# Tuning a nanobody against a YCII-related domain

The nanobody covered a mixed surface on a YCII-related domain-containing protein from Actinomycetota: a methionine-rich helical stretch, the neighboring strands and the loops beside them.

Target sequence: MQYMILIHSEPMEGPNPGAPGFEEMMAPWMAFNQKLVDGGHMVTAAQLQGTETATTIRRASGGTDTVVDGPFAETKEHLGGIYLVEAKDLDEALALAAAVPIQAGSLEVRPVVPS

Starting nanobody: QVQLVESGGGLVQPGGSLRLSCAASGFSIKYFLLTWVRQAPGKGPEWIADISPFGYINRDDSTKGRFTISRDNAKNTLYLQMTSLKPEDTALYYCTAKLDVFFGLRKPYDYRGPGTQVTVSS

Predicted starting complex, target first:
Amino acid sequence: MQYMILIHSEPMEGPNPGAPGFEEMMAPWMAFNQKLVDGGHMVTAAQLQGTETATTIRRASGGTDTVVDGPFAETKEHLGGIYLVEAKDLDEALALAAAVPIQAGSLEVRPVVPS
Amino acid sequence: QVQLVESGGGLVQPGGSLRLSCAASGFSIKYFLLTWVRQAPGKGPEWIADISPFGYINRDDSTKGRFTISRDNAKNTLYLQMTSLKPEDTALYYCTAKLDVFFGLRKPYDYRGPGTQVTVSS
Repeated sequence: MQYMILIHSEPMEGPNPGAPGFEEMMAPWMAFNQKLVDGGHMVTAAQLQGTETATTIRRASGGTDTVVDGPFAETKEHLGGIYLVEAKDLDEALALAAAVPIQAGSLEVRPVVPS
Repeated sequence: QVQLVESGGGLVQPGGSLRLSCAASGFSIKYFLLTWVRQAPGKGPEWIADISPFGYINRDDSTKGRFTISRDNAKNTLYLQMTSLKPEDTALYYCTAKLDVFFGLRKPYDYRGPGTQVTVSS
């Protein structure tokens, strides 16, 4: 059964590739991604750019669209990315989500409508 | 300075073979999804194949079986082995390096080389 793990966090800066600290920053994510792949859980994943790159189209009843800069949600925790995972049940999906190596934020888990 | 530089292109006869290299400098390719893309004159870019940090390979169906992607992290280099080349393979071939999925870090690390020309002609 497929579950979406939605990662909501504040964006942060880190060292560039080749700079001190880059390996330490990346290693937990590499290990997590590898565990998802090795366990047959990884379906897909995507990281979003910061909310400063977002554009929102608002559609009113009656078909009028409004285009505005920025994300739809006006909260401090913004959608930063997703994992789509294969898990046998919600308990397993929550265990996978809990292992996501973010420092702070929210990990929202929702089952995907079966096709 | 972060840089990708392709080499190994050139003029080759139909049915021939070439091995393209993409050498990275200023960073380690270890954490990156690596991709070969080609672009013929007057056409949009065409994805050929990619290889993940953990060795998973995806390939375009039209070149499947003729083109083989590989990586050597110790040499910091991506390869494309091309065989049974056809005139329609004539294009500029370039590599990209995109950081695999890592949340909590906003900066896009998406690097691209200038490309190497492959010309297949009798």

Numbering is sequential along each chain, with no antibody scheme applied. Initially, CDR1 lay against the target's loop residue P17 and helical residues E23, M26 and M30. CDR2 sat farther along the helix, while CDR3 reached across to the strands around target I7 and Q47.

Each round made one or two replacements in the incumbent, the best nanobody so far. All structures and outcomes here were predicted by computation, and none was checked in the lab.

## Round 1: Y31->W and R106->W

This pair was computed to be neutral. In CDR1, W31 kept tyrosine's helix contacts, reached target A27 and hydrogen-bonded to E23. In CDR3, W106 traded a salt bridge with target E52 for packing around T51 and H78, and its backbone hydrogen bond moved from M12 to G50. Gains and losses may have canceled.

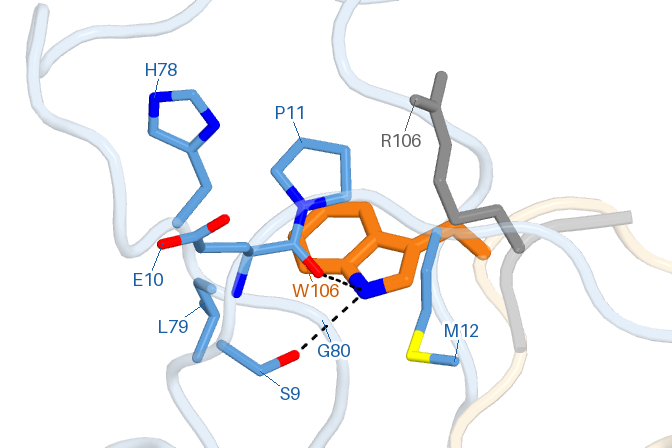
R106->W, with the old side chain gray, the new one orange and target residues, including P11, M12 and H78, blue. The close-ups each come from a single predicted structure, whose polar contacts are dashed; the discussion ignores those that don't recur across predictions.

## Round 2: F102->D

Aspartate at this CDR3 position was predicted to diminish binding. F102 had rested against target M26 and W29, and the variant could not be placed reliably. Putting a charge against that greasy patch was probably costly.

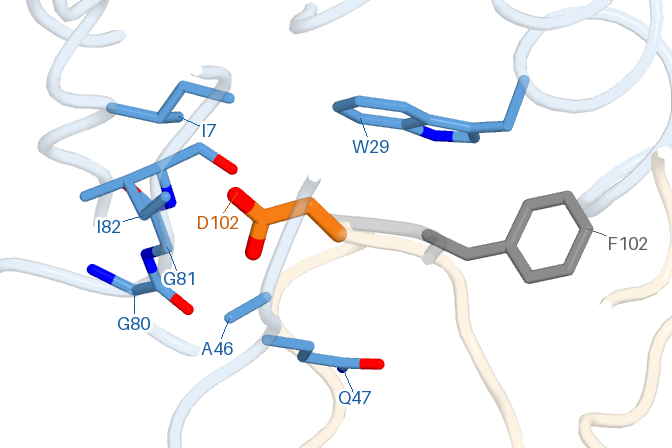
F102->D near target I7, W29 and Q47.

## Round 3: D100->N

Removing this CDR3 charge left the score essentially level. D100 had only grazed target Q47, and N100 made no lasting contact, although binder P108 gained packing against target Q49.

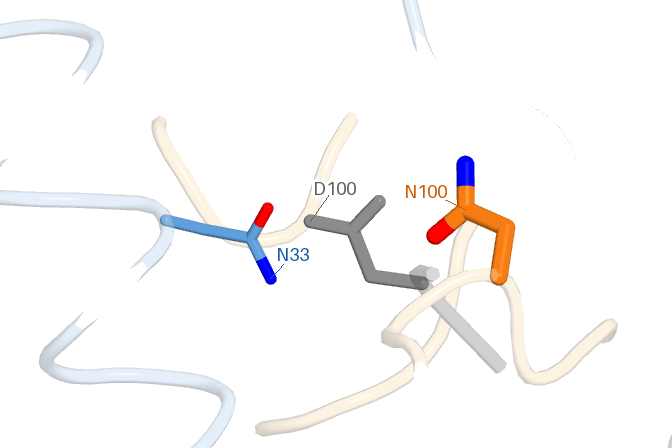
D100->N shown with target N33.

## Round 4: V101->N

The asparagine variant was expected to bind about as well as the incumbent. Valine, in CDR3, had touched target A45 and A46, whereas asparagine merely brushed N33, suggesting that the original packing contributed little.

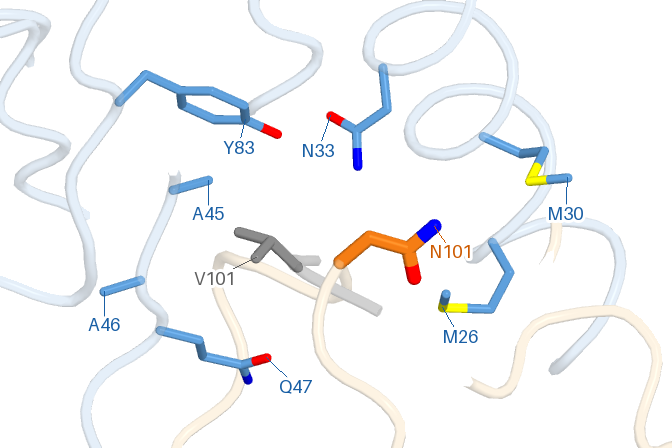
V101->N with target N33, A45 and A46.

## Round 5: K107->Y

Tyrosine made no appreciable difference to predicted binding. It leaned on target E13, whereas the CDR3 lysine had hardly reached N16. The extra loop contact apparently added little.

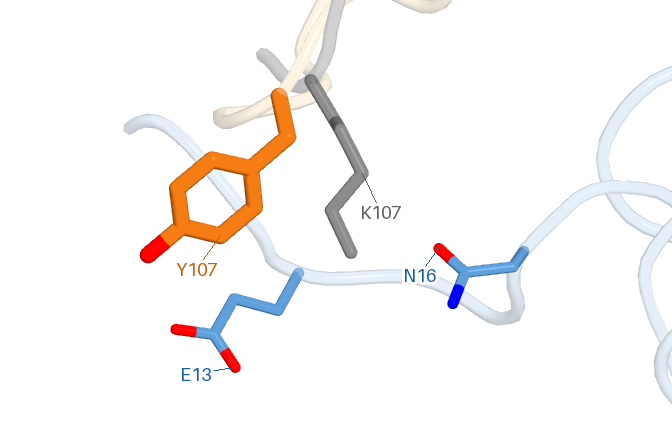
K107->Y beside target E13 and N16.

## Round 6: Y31->M and K107->T

Together these replacements were inferior by the score, and no dependable pose emerged. Y31 had covered target E23, M26 and M30, while K107 was peripheral. That made the lost ring the likelier cause, though this round did not separate the two.

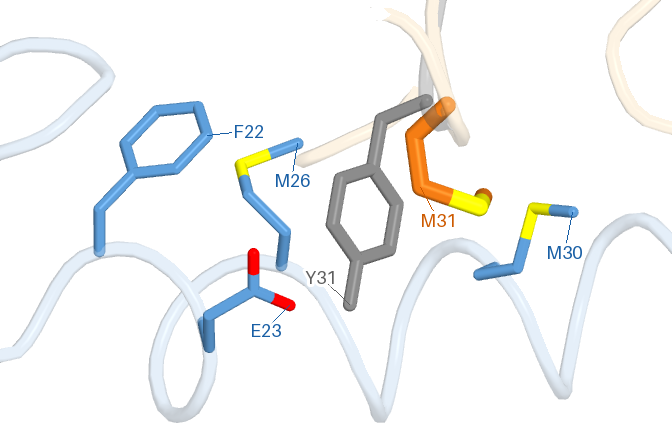
Y31->M laid onto the earlier design's pose, with target F22, E23, M26 and M30.

## Round 7: L99->F

Enlarging this CDR3 residue was computed to be unfavorable. Leucine had nestled against target M26, and the rigid ring may have been too bulky there, but the variant's placement was too uncertain to tell. The starting design remained the incumbent.

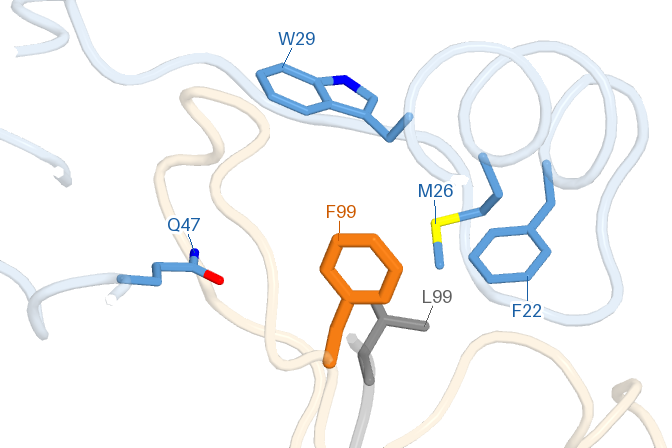
L99->F among target F22, M26 and W29.

## Round 8: R106->G

Glycine was predicted to boost binding and was carried forward. Arginine's contacts with target P11, M12 and E52 gave way to a main-chain hydrogen bond with G50, and binder P108 settled against target Q49. W106 had also bonded to G50 without a net gain, so glycine's small size or backbone freedom may have mattered too.

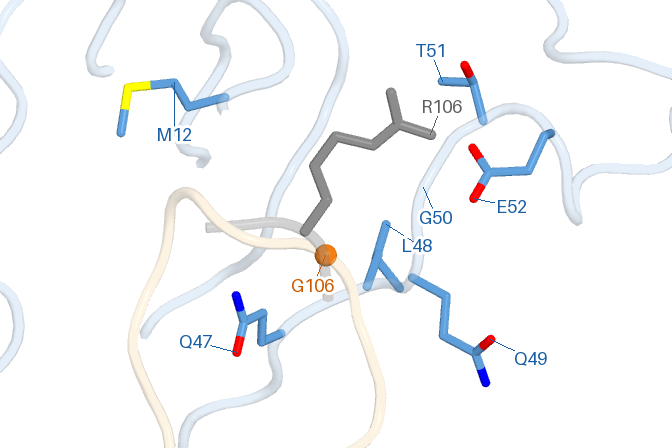
R106->G with target M12, Q49, G50 and E52.

## Round 9: Y31->L

The leucine variant was expected to be a much weaker binder. In the incumbent, tyrosine lay across the target helix and hydrogen-bonded to E23. Leucine, which yielded no trustworthy pose, has neither the flat ring nor the hydroxyl, plausibly explaining the drop.

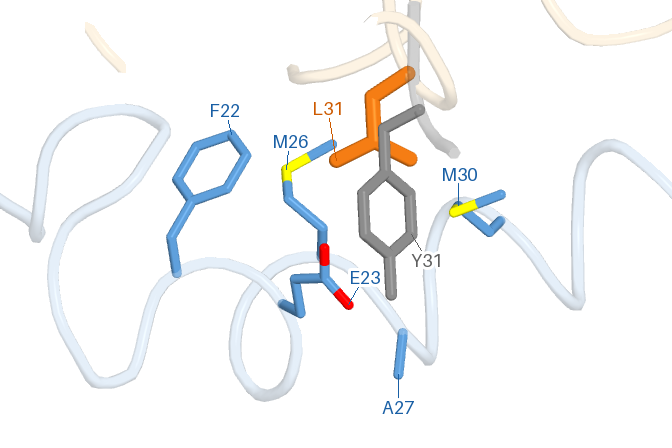
Y31->L beside target E23, M26 and M30.

## Round 10: Y56->H and V101->I

This combination was superior by the score and became the incumbent. In CDR2, H56 gave up tyrosine's contact with target V37 and found no stable substitute. I101 lay against target M26 and M30, whereas valine had faced A45 and A46. Either replacement could have been responsible.

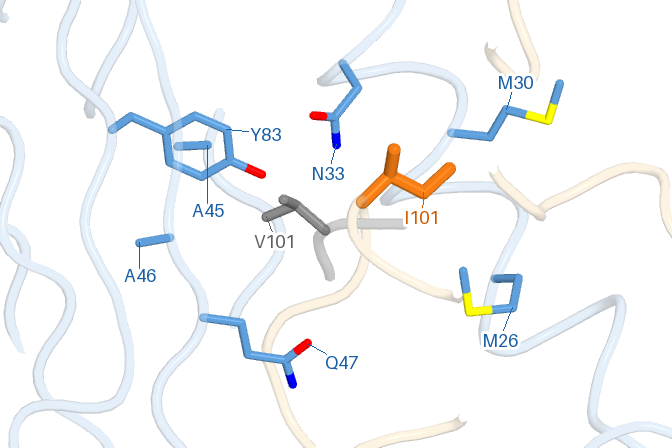
V101->I with target M26, M30, A45 and A46.

## Round 11: I101->V

Restoring valine was computed to be neutral, so I101 stayed. Both side chains now touched target M26 and M30. This pointed to Y56->H as the source of the previous gain, although histidine's contacts did not explain why.

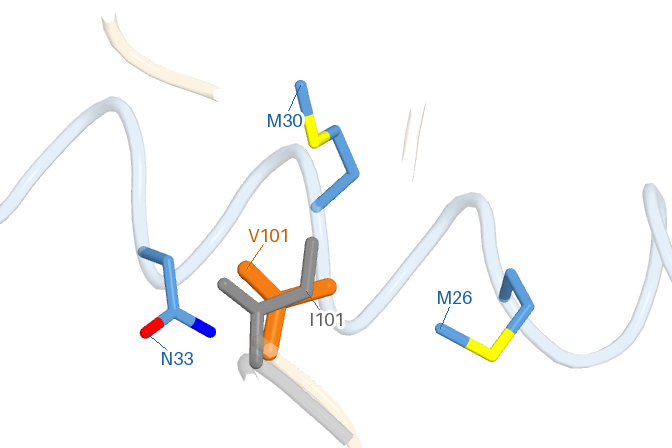
I101->V near target M26, M30 and N33.

## Round 12: Y31->M

On its own, methionine was predicted to diminish binding sharply, and its complex could not be modeled with confidence. A flexible, nonpolar chain was apparently a poor substitute for tyrosine's helix packing and hydrogen bond to target E23.

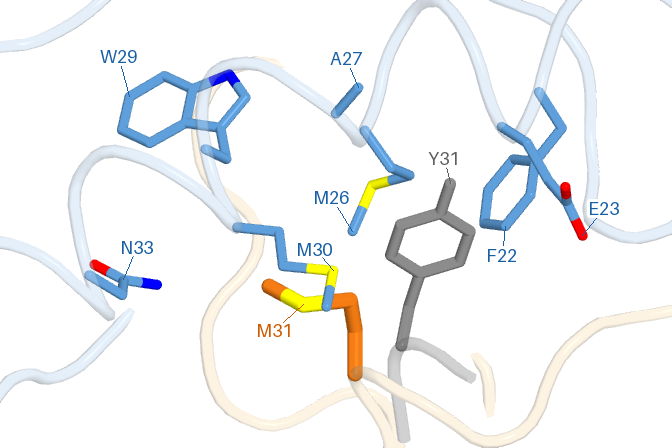
Y31->M with target E23, M26 and M30.

## Round 13: F103->N

Asparagine at this CDR3 position was predicted to boost binding greatly, and the variant took over as incumbent. Phenylalanine had leaned on target W29. N103 instead touched M26 and hydrogen-bonded to Q47 through both side chain and backbone.

The backbones of binder G104, L105 and G106 also gained hydrogen bonds to target Q47. A glutamine amide can both donate and accept such bonds, and the smaller, polar N103 probably let the loop close around it.

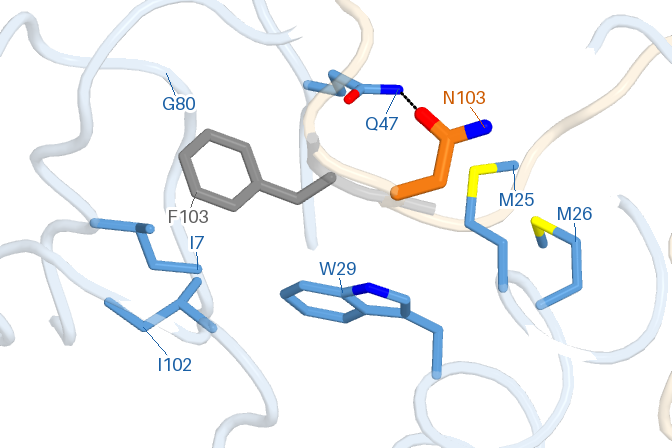
F103->N among target M26, W29 and Q47.

## Round 14: F54->N and N103->F

The double replacement was far inferior by the score. In CDR2, F54 had covered target M30, N33 and Q34, but N54 only skimmed Q34. F103 touched target M26 and W29 and kept a backbone bond to Q47 while losing the side-chain bond.

Binder G104 also let go of Q47, and binder P53 and F102 lost packing, though L99 gained some. Both replacements may have contributed.

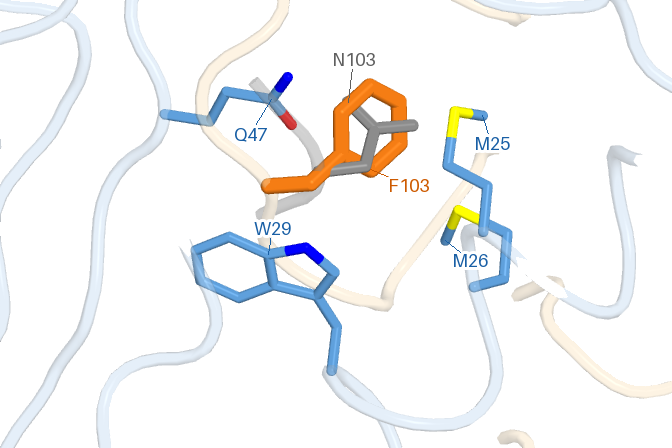
N103->F with target M25, M26, W29 and Q47.

## Round 15: Y109->A

Trimming this CDR3 tyrosine was computed to be unfavorable. Alanine still touched target P17 but lost the packing and hydrogen bond at N16, and binder G106 released target Q47. Tyrosine's reach seemed to help anchor this end of the loop.

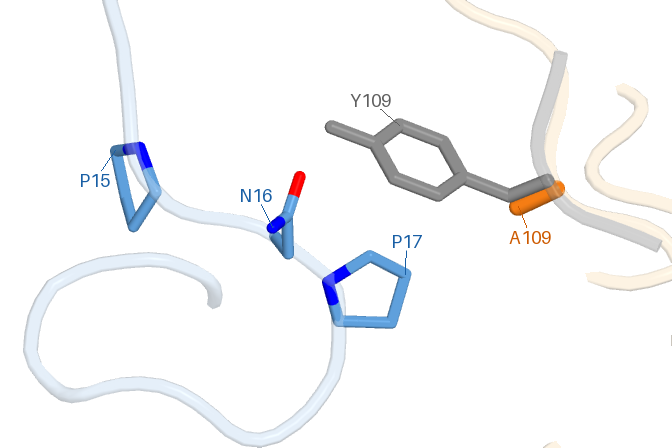
Y109->A beside target P15, N16 and P17.

## Round 16: Y31->L and G106->S

This variant was expected to be a far weaker binder. L31 retained contact with target F22, M26 and M30 but not E23. S106 kept the bond to target G50 and added one to the L48 backbone, yet both it and binder L105 lost their bonds to Q47. Given round 9, leucine could account for the drop, leaving serine's share unclear.

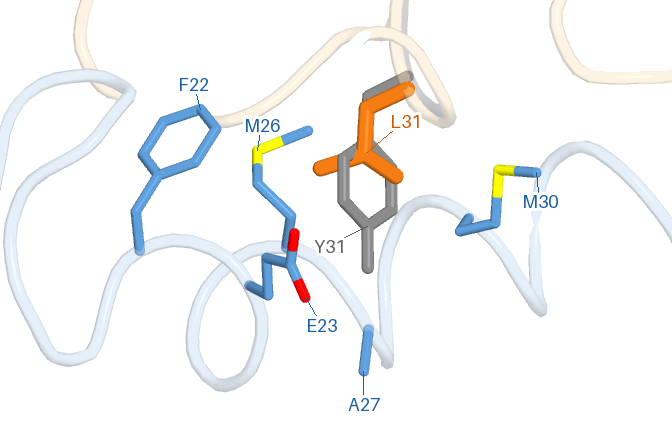
Y31->L with target F22, E23, M26 and M30.

## Round 17: L105->Y

Tyrosine at this CDR3 site was predicted to diminish binding. It preserved leucine's contacts with target M12, E13 and G14 but lost M25 and the backbone bond to Q47. Neighboring G106 lost its bonds to target Q47 and G50, suggesting that the larger ring displaced the loop. New polar contacts from binder K30 and K107 evidently did not compensate.

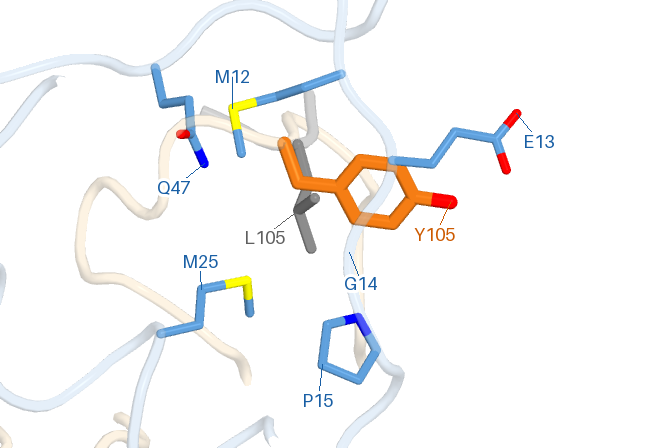
L105->Y near target M12, E13, G14 and M25.

## Round 18: F54->V

Valine was inferior by the score. It reached only target Q34, whereas phenylalanine had also spanned M30 and N33. Binder P53 came off M30 as I101 gained contact there. The short branched chain probably covered too little of the helix.

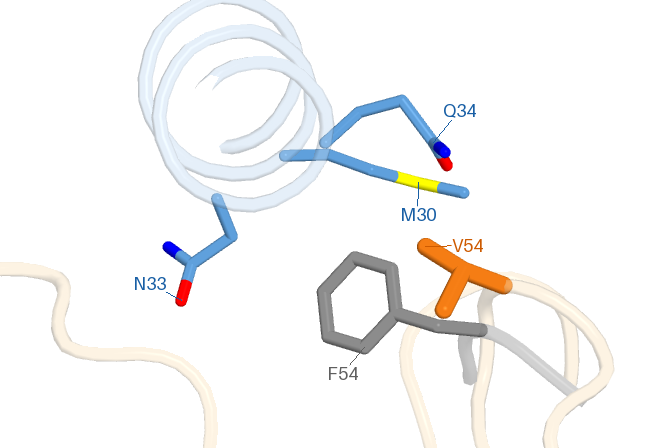
F54->V alongside target M30, N33 and Q34.

## Round 19: Y31->K

Lysine was computed to be strongly unfavorable. It formed a salt bridge with target E23 and still touched M26 and M30, but tyrosine's contact with F22 disappeared, as did binder G106's bond to target Q47. Charge pairing apparently could not replace aromatic packing.

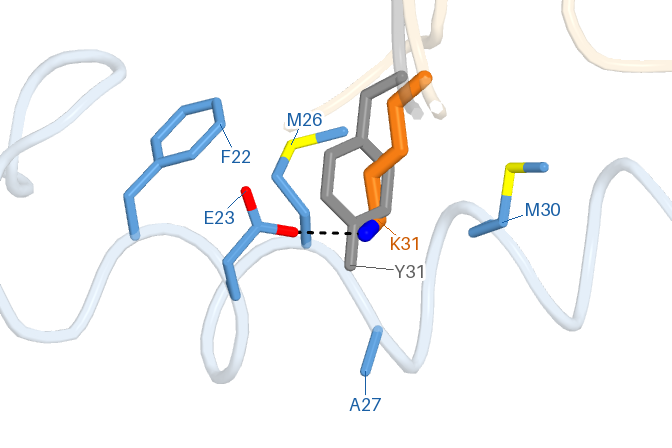
Y31->K with target F22, E23, M26 and M30.

## The resulting design

The best design came from round 13 and carried Y56->H, V101->I, F103->N and R106->G. It was expected to be a much stronger binder than the start, and its interface was modeled with confidence.

Final nanobody: QVQLVESGGGLVQPGGSLRLSCAASGFSIKYFLLTWVRQAPGKGPEWIADISPFGHINRDDSTKGRFTISRDNAKNTLYLQMTSLKPEDTALYYCTAKLDIFNGLGKPYDYRGPGTQVTVSS

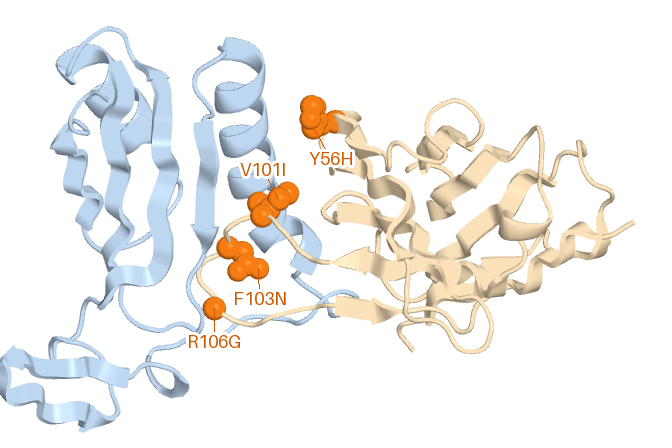
The whole final complex, with the target pale blue, the binder pale orange and side chains that differ from the start as orange spheres.

## What this target wants from a binder

Along the target helix, the predictions favored aromatic rings: binder Y31 over F22, M26 and M30 with a hydrogen bond to E23, and binder F54 over M30, N33 and Q34. Leucine, methionine and lysine at 31 were very costly, while tryptophan appeared tolerated in its one paired test.

In CDR3, they favored a small polar asparagine at 103 and glycine at 106, with the loop backbone bonding to target Q47 and G50. Around that network, binder F102 covered target I7, W29 and Y83, leucines suited 99 and 105, and binder Y109 held target N16 and P17. Binder positions 100, 101 and 107 tolerated the single replacements tried, and histidine was preferred at 56 for no evident structural reason.

The predictions argued against aspartate at 102, bulky rings at 99, 103 or 105, and shrinking the aromatic side chains at 54 or 109.